Engineer: The target is a glyoxalase/fosfomycin resistance/dioxygenase domain-containing protein from Mycobacteriales: MTISAMARKTQVSQATGGGHLTPVTPSRHAPTMQISYLVLYVTDPEASAAWYTDALGLRFTEEQHGVNGPVHYSTALGGGTVLELFSAGDDHPVTRTRIGLVVPDPFGVRPAPTLITDPDGNRIEVTARAASA

The starting nanobody, numbered sequentially, is: QVQLQESGGGLVQAGGSLRLSCAASRSLSQFYSLNWYRQPPGMQRELVATIRIAGITAYADSVKGRFTISRDRARNTVYLQMNSLKPEDTGVYYCNALRLDWETGIFTEYWGQGTQVTVSS

Here is the predicted structure of the unmutated complex.
């Protein structure tokens, strides 16, 4: 539904007699800079999607833009960030990077950060933190 | 709908071993965590072991070094290997799973029916 109701709070003031208007205060919860998507170029997008599903419990959607566009896989990470897996090729070599993820710690056990490695050598550091109210 | 079914409980002498199994009706990959709880006689249910995404495990202090949680994704089964059992390990053991909706941050919780473990001296 309406994004503005979620991302910001707007006060509406009534106009008063005599032509005076009460100022409208903009939302103090405006969005900050956020990563909207992250693309990994991988050797085998279907295999990588399966790996991330097994390792992190993610759910991917297979996508293709146009009949001849590249097949790729997309998943939401929460907070609006989309992770995308595209086939590597001549213009885009295999991605070799490191990603830090924060995940919930519903039992409050505060495990040490865990480092896992995807099929193409990307390092994923998983840190569990207690959810904020 | 997710169903969890425990098995492998029974009577065992102190110092012995048991392996509990929990069969899930759905792929284990859909869960954020898979957990074992126990309820000792007359006491509240307590978390014993958890295995989460990225292979993160944790154990209650009372069972560290003696119990091991594991999973077999091909069989949709979670295990609890219990070694060096003590009478205080007696109780009903429950399989539990948490599914996380990544967009909302809301957990959905699923419980098995429980299996009795009795450790005699």
């Amino acid at each position: 539904m309406t994004i503005s109701a979620m991302a910001r709070k707007t006060q509406v003031s009534q106009a008063t007699g005599g032509g005076h208007l009460t100022p409208v205060t903009p939302s103090r919860h405006a969005p900050t800079m956020q990563i909207s998507y992250l693309v990994l170029y991988v050797t085998d997008p279907e295999a990588s999607a399966a790996w991330y599903t097994d390792a992190l419990g993610l759910r991917f959607t297979e996508e293709q833009h146009g009949v001849n566009g590249p097949v790729h896989y997309s998943t939401a990470l929460g907070g609006g960030t989309v992770l995308e897996l595209f086939s590597a090729g001549d213009d885009h070599p295999v991605t070799r990077t490191r990603i830090g993820l924060v995940v919930p710690d519903p039992f409050g056990v505060r495990p040490a950060p865990t480092l896992i490695t995807d099929p193409d050598g990307n390092r994923i550091e998983v840190t569990a933190r207690a959810a904020s109210a | 709908q997710v169903q969890l079914q425990e098995s492998g409980g029974g009577l065992v002498q102190a110092g012995g071993s048991l392996r509990l199994s929990c069969a899930a009706s759905r792929s284990l990959s859909q869960f954020y965590s898979l957990n074992w709880y126990r309820q000792p006689p007359g006491m509240q249910r307590e978390l014993v072991a958890t295995i989460r995404i990225a292979g993160i495990t944790a154990y209650a202090d009372s069972v560290k070094g003696r119990f091991t949680i594991s999973r077999d994704r091909a069989r949709n089964t979670v295990y609890l290997q219990m070694n060096s059992l003590k009478p205080e390990d007696t109780g009903v053991y429950y399989c539990n799973a948490l599914r996380l909706d990544w967009e909302t941050g809301i957990f959905t919780e699923y419980w098995g029916q429980g299996t009795q473990v009795t450790v005699s001296s």

Analyst: All structures and binding changes here are predictions rather than measurements.

Engineer: What happens with I53N in CDR2 and E103R in CDR3?

Analyst: The candidate is predicted to bind worse than the starting design, which remains the baseline. Binder I53 rests against target L56 and V103; asparagine trades V103 for A55, and neighboring binder A54 loses target I116 and V126. A polar amide probably suits this hydrophobic patch poorly, though E103R, which increases contact with target A76, could also contribute.

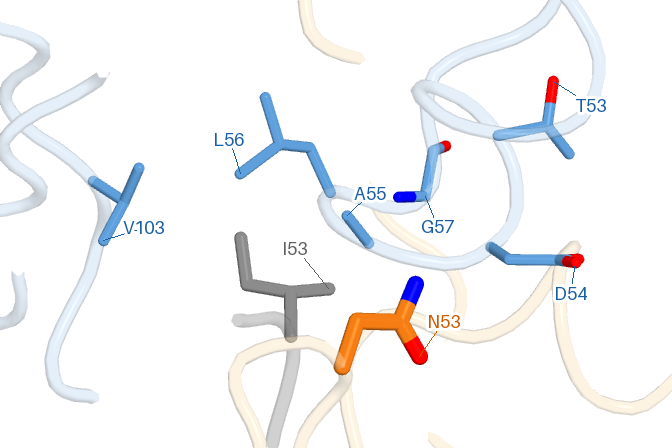
I53N is shown near target L56 and V103, with the old side chain gray, the new one orange and target residues blue. Throughout, dashed lines are the polar contacts of just the one model drawn; a bond that most other predictions lack is treated as absent in the text.

Engineer: How about Q30E in CDR1, with R52M and I56L in CDR2?

Analyst: This candidate outperforms in silico and becomes the baseline. R52M exchanges a salt bridge to target D105 for contact with P111, while I56L keeps target P111 and T114 and adds P113. Nonpolar side chains may suit this proline-rich loop. Binder position 30 has no consistent contact either way, but no replacement can be credited alone.

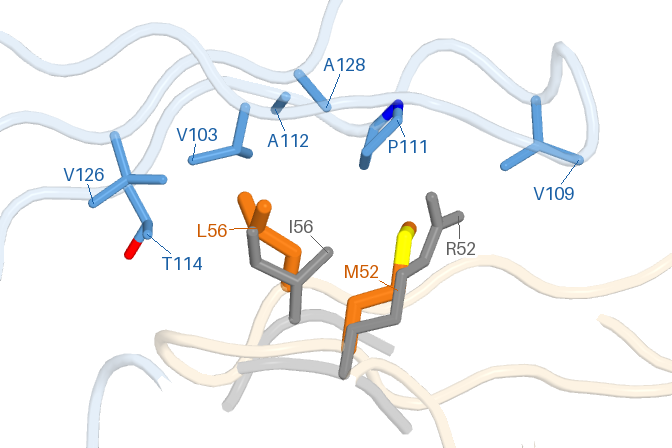
I56L and R52M appear with target V109, P111 and T114.

Engineer: And A58I in CDR2 with L98W in CDR3?

Analyst: That pair is predicted to bind worse. A58I retains target V109, but L98W loses target P106, keeping only F107. Binder M52 and L56 also lose target P111 and P113, respectively, so the added bulk may shift the binder along the loop.

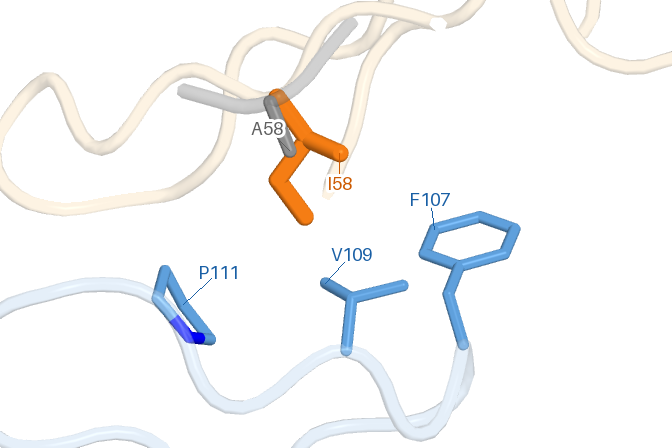
A58I is shown beside target F107, V109 and P111.

Engineer: What do Y32K in CDR1 and L56D in CDR2 do?

Analyst: They underperform heavily in silico. In the baseline, binder Y32 lies against target V103, P104 and P106 and hydrogen-bonds to the P104 backbone, while binder L56 covers target P111, P113 and T114. Charges plausibly suit neither site, but the candidate cannot be placed reliably, so its contacts are unknown.

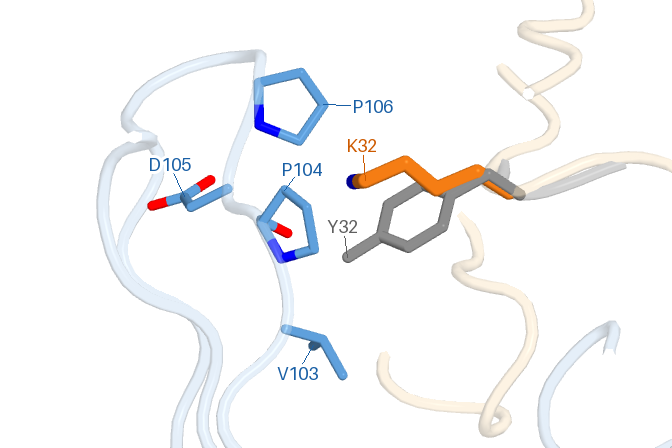
Y32K is laid onto the earlier design's pose, near target V103, P104 and P106.

Engineer: Suppose Y32D comes with L98Y and F107S in CDR3?

Analyst: The candidate is predicted to bind far worse. Binder D32 and S107 make no lasting target contact, whereas both original rings meet target P104 and P106. L98Y preserves contact with target P106 and F107, so losing aromatic cover over the prolines seems the likelier cause, despite a new salt bridge from framework R73 to target D54.

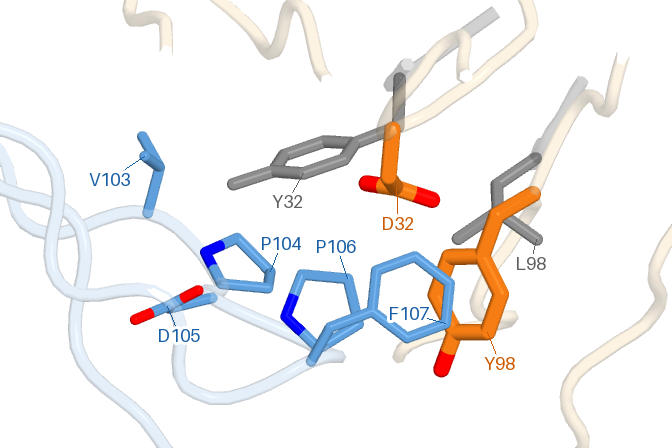
L98Y and Y32D appear with target P104, P106 and F107.

Engineer: What about T57I in CDR2 with F107W?

Analyst: Together they are predicted to bind better, and both enter the baseline. Tryptophan meets the same target prolines, P104 and P106, perhaps covering them more fully, while binder I57 only grazes target P111 and A112. Binder A54 gains a backbone hydrogen bond to target T114 and loses I116. The replacements' separate contributions are unresolved.

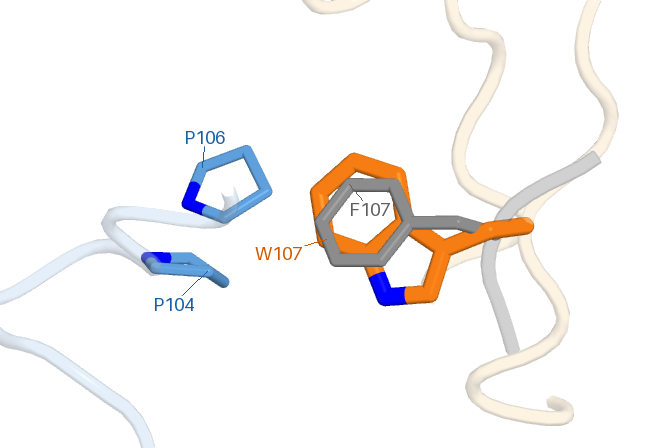
Binder F107W is shown against target P104 and P106.

Engineer: How do Y32M and I57V fare?

Analyst: They underperform by a wide margin in silico. Methionine keeps target P104 but loses V103, P106 and the backbone hydrogen bond. I57V alters only a glancing contact, which suggests that the tyrosine matters more and that hydrophobicity alone cannot replace its ring and hydroxyl.

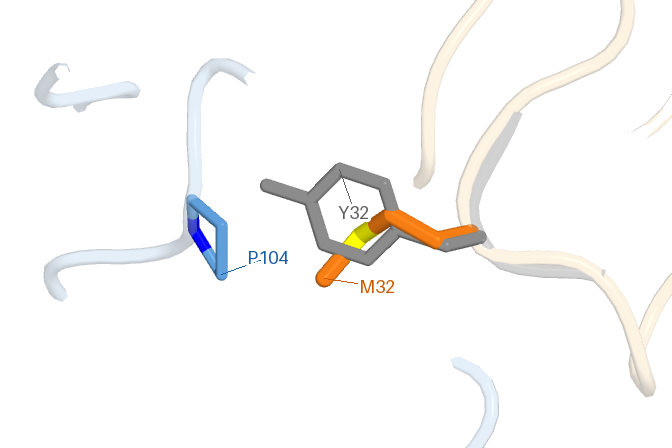
Y32M appears beside target P104, with the old binder laid onto the new pose.

Engineer: And Y32E with S33K, both in CDR1?

Analyst: This candidate is predicted to bind much worse. It removes the tyrosine and puts a charge where binder S33 brushes target F107. No dependable complex emerges, so a mismatch between these charges and the nonpolar surface is only an inference.

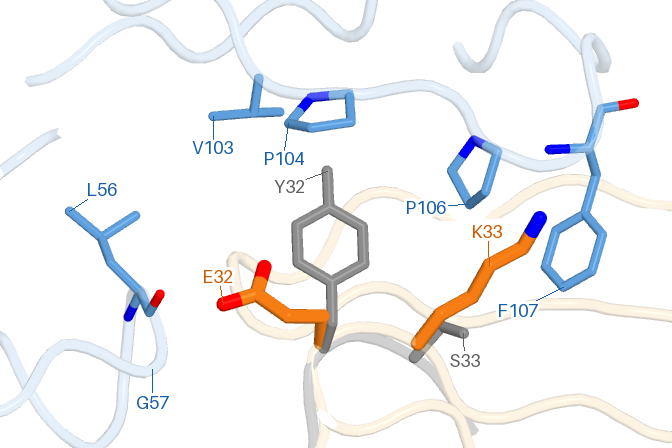
Y32E and S33K are laid onto the earlier design's pose, near target P104, P106 and F107.

Engineer: What follows from S29P, A54S and L100F, one in each CDR?

Analyst: The combination underperforms badly in silico. Proline, lacking serine's hydroxyl and backbone NH, loses the hydrogen bond to target D54 and contact with T53. Binder R73 also loses its bond to the target D54 backbone. A54S keeps the backbone bond to target A55 but loses the one to T114. Closer contact between binder F100 and target P104 apparently cannot compensate.

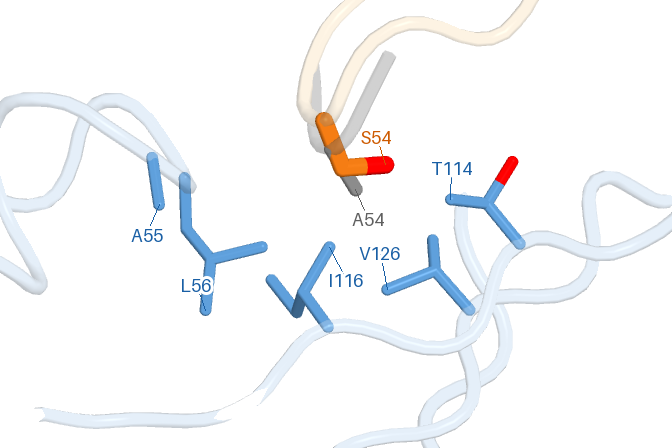
A54S is shown with target A55, T114, I116 and V126.

Engineer: What if the replacements are S29V, A54V and L56F?

Analyst: That candidate is predicted to bind worse. S29V stays against target T53 and D54 without the hydrogen bond, A54V loses the bond to target T114, and L56F trades target P113 for A128. The missing bonds may outweigh new contacts elsewhere, including those with target R59.

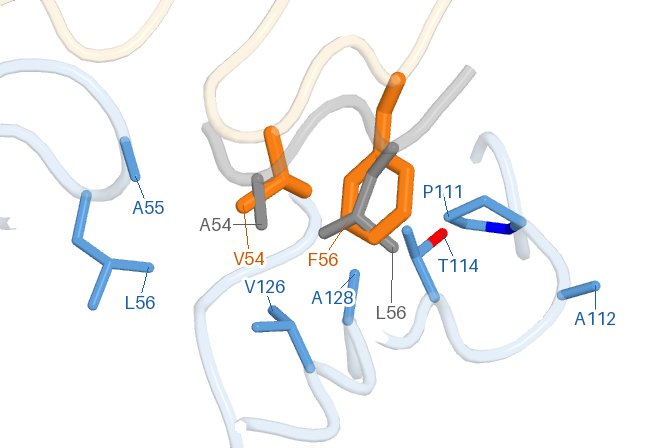
L56F and A54V appear with target A55, T114, V126 and A128.

Engineer: How about I53H and A54M, with D101E in CDR3?

Analyst: In silico, this greatly underperforms the baseline. Histidine hydrogen-bonds to the target backbone at T53, D54 and G57, and binder E101 forms a salt bridge with target R59. However, I53H gives up target V103, and A54M loses the backbone bonds to target A55 and T114. Methionine may be too large to let the backbones approach.

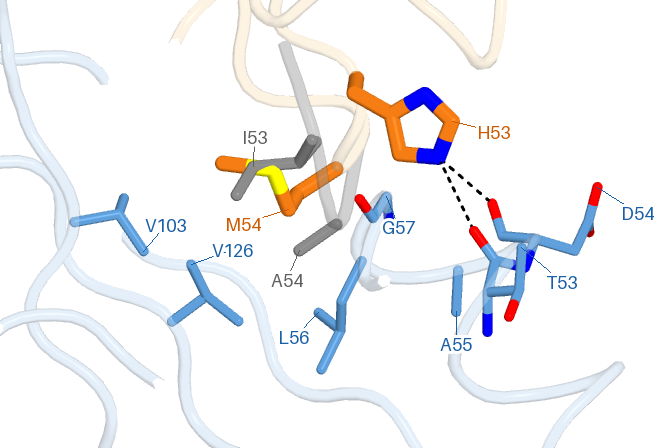
I53H and A54M are shown among target D54, A55, G57 and V103.

Engineer: And A54W, L56T and W107I?

Analyst: They are predicted to bind far worse. A54W also loses both backbone bonds, consistent with a size limit. L56T hydrogen-bonds to target T114 but loses P113 and V126, while W107I leaves target P104 and only skims P106. Any of these losses could contribute.

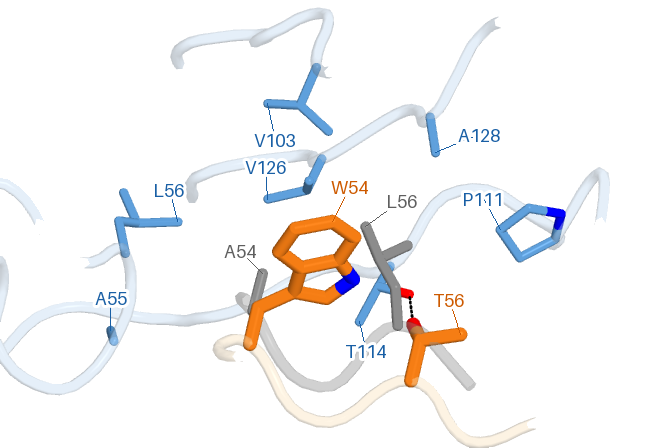
A54W and L56T appear with target A55, P111, T114 and V126.

Engineer: What does S33D do alongside L98T?

Analyst: The pair underperforms sharply in silico. Binder L98 sits against target P106 and F107, and the shorter threonine holds neither. Aspartate meanwhile presses against target F107, probably a poor neighbor for a negative charge.

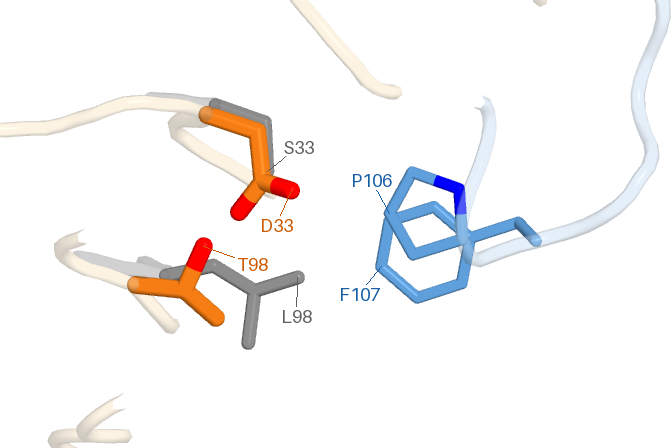
L98T and S33D are shown beside target P106 and F107.

Engineer: What about M52W and L56H in CDR2?

Analyst: This candidate is predicted to bind worse. Tryptophan adds target F107 and V109 while keeping P111. Histidine hydrogen-bonds to target T114 but loses P113 and V126, and binder A54 loses its own bond to T114. The larger ring's reach may not repay those losses.

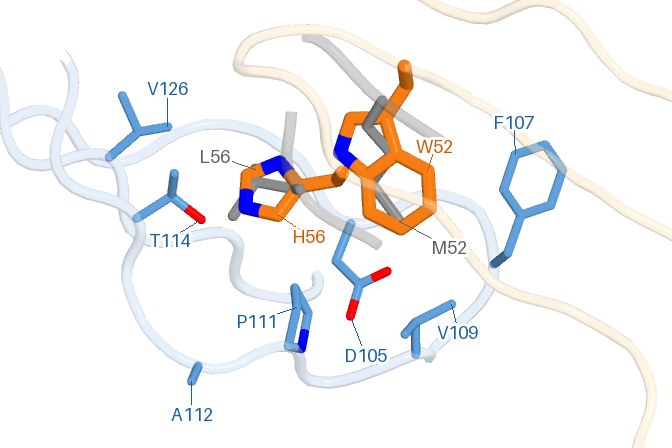
L56H and M52W appear with target F107, V109, P111 and T114.

Engineer: How do S33A, I53V and W107F compare?

Analyst: They underperform the baseline in silico. Each replaced residue keeps its target partners, so the contacts explain little, although binder A54 exchanges its bond to target T114 for contact with I116.

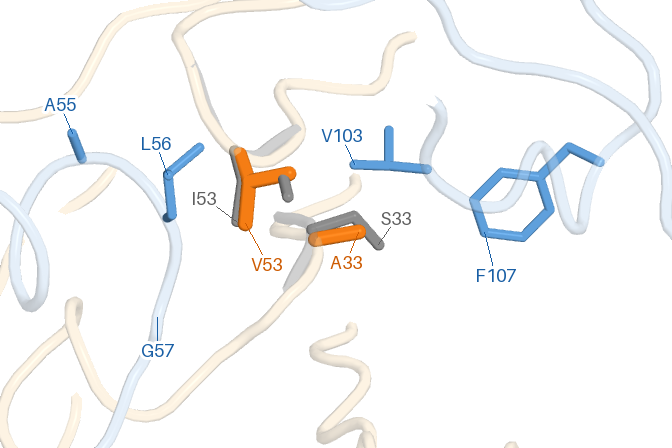
I53V and S33A are shown with target L56, V103 and F107.

Engineer: And G55D in CDR2, with L56I and W107F?

Analyst: Predicted binding is about the same, and the baseline stays. Binder D55 has no stable partner, I56 keeps only target P111, and phenylalanine still meets target P104 and P106. Binder A54 again loses its bond to target T114, so neither that bond nor binder W107 appears essential.

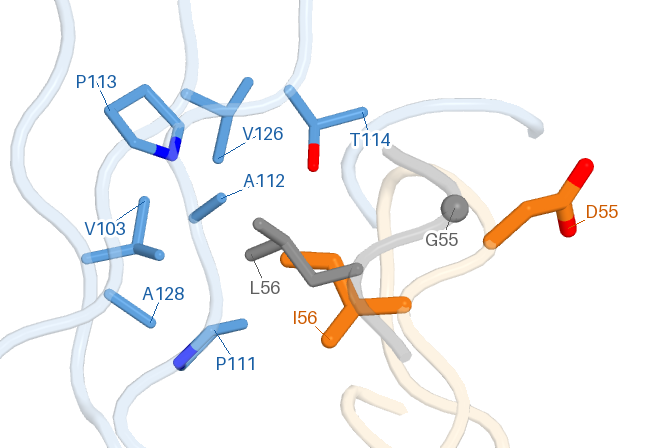
L56I and G55D appear with target P111, P113 and T114.

Engineer: Which design is best overall?

Analyst: The one carrying Q30E, R52M, I56L, T57I and F107W, which is predicted to bind far better than the start, with a confidently modelled interface: QVQLQESGGGLVQAGGSLRLSCAASRSLSEFYSLNWYRQPPGMQRELVATIMIAGLIAYADSVKGRFTISRDRARNTVYLQMNSLKPEDTGVYYCNALRLDWETGIWTEYWGQGTQVTVSS

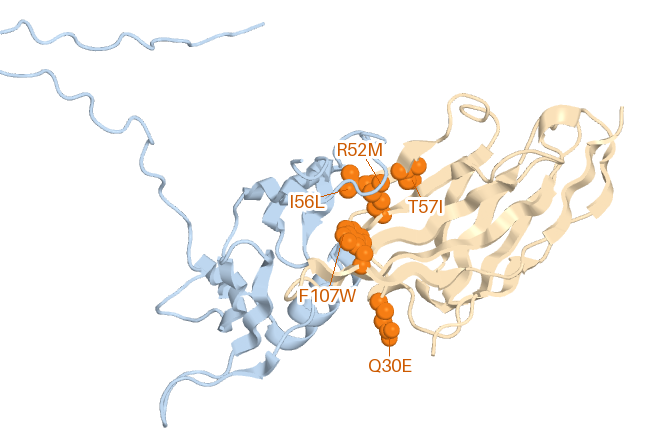
The whole final complex shows the target pale blue, the binder pale orange and side chains differing from the start as orange spheres.

Engineer: What does this target want from a binder?

Analyst: The predictions favor nonpolar cover over the target loop from P104 to P113. On the binder, that means tyrosine at 32, an aromatic ring at 107, leucine at 98, methionine at 52, and leucine or isoleucine at 56. Binder I53 and W102 meet target V103, while binder N35, L47 and T50 surround target F107; of these, only position 53 is varied.

They also favor serine at binder 29, hydrogen-bonding to target D54, and a small alanine at binder 54, pairing with the target A55 backbone. Candidates fare worse with bulk at binder 54, charges at 32 or 33, or polar residues at 53 or 56, even when new hydrogen bonds or salt bridges appear. Since the replacements come in groups, each preference remains an inference.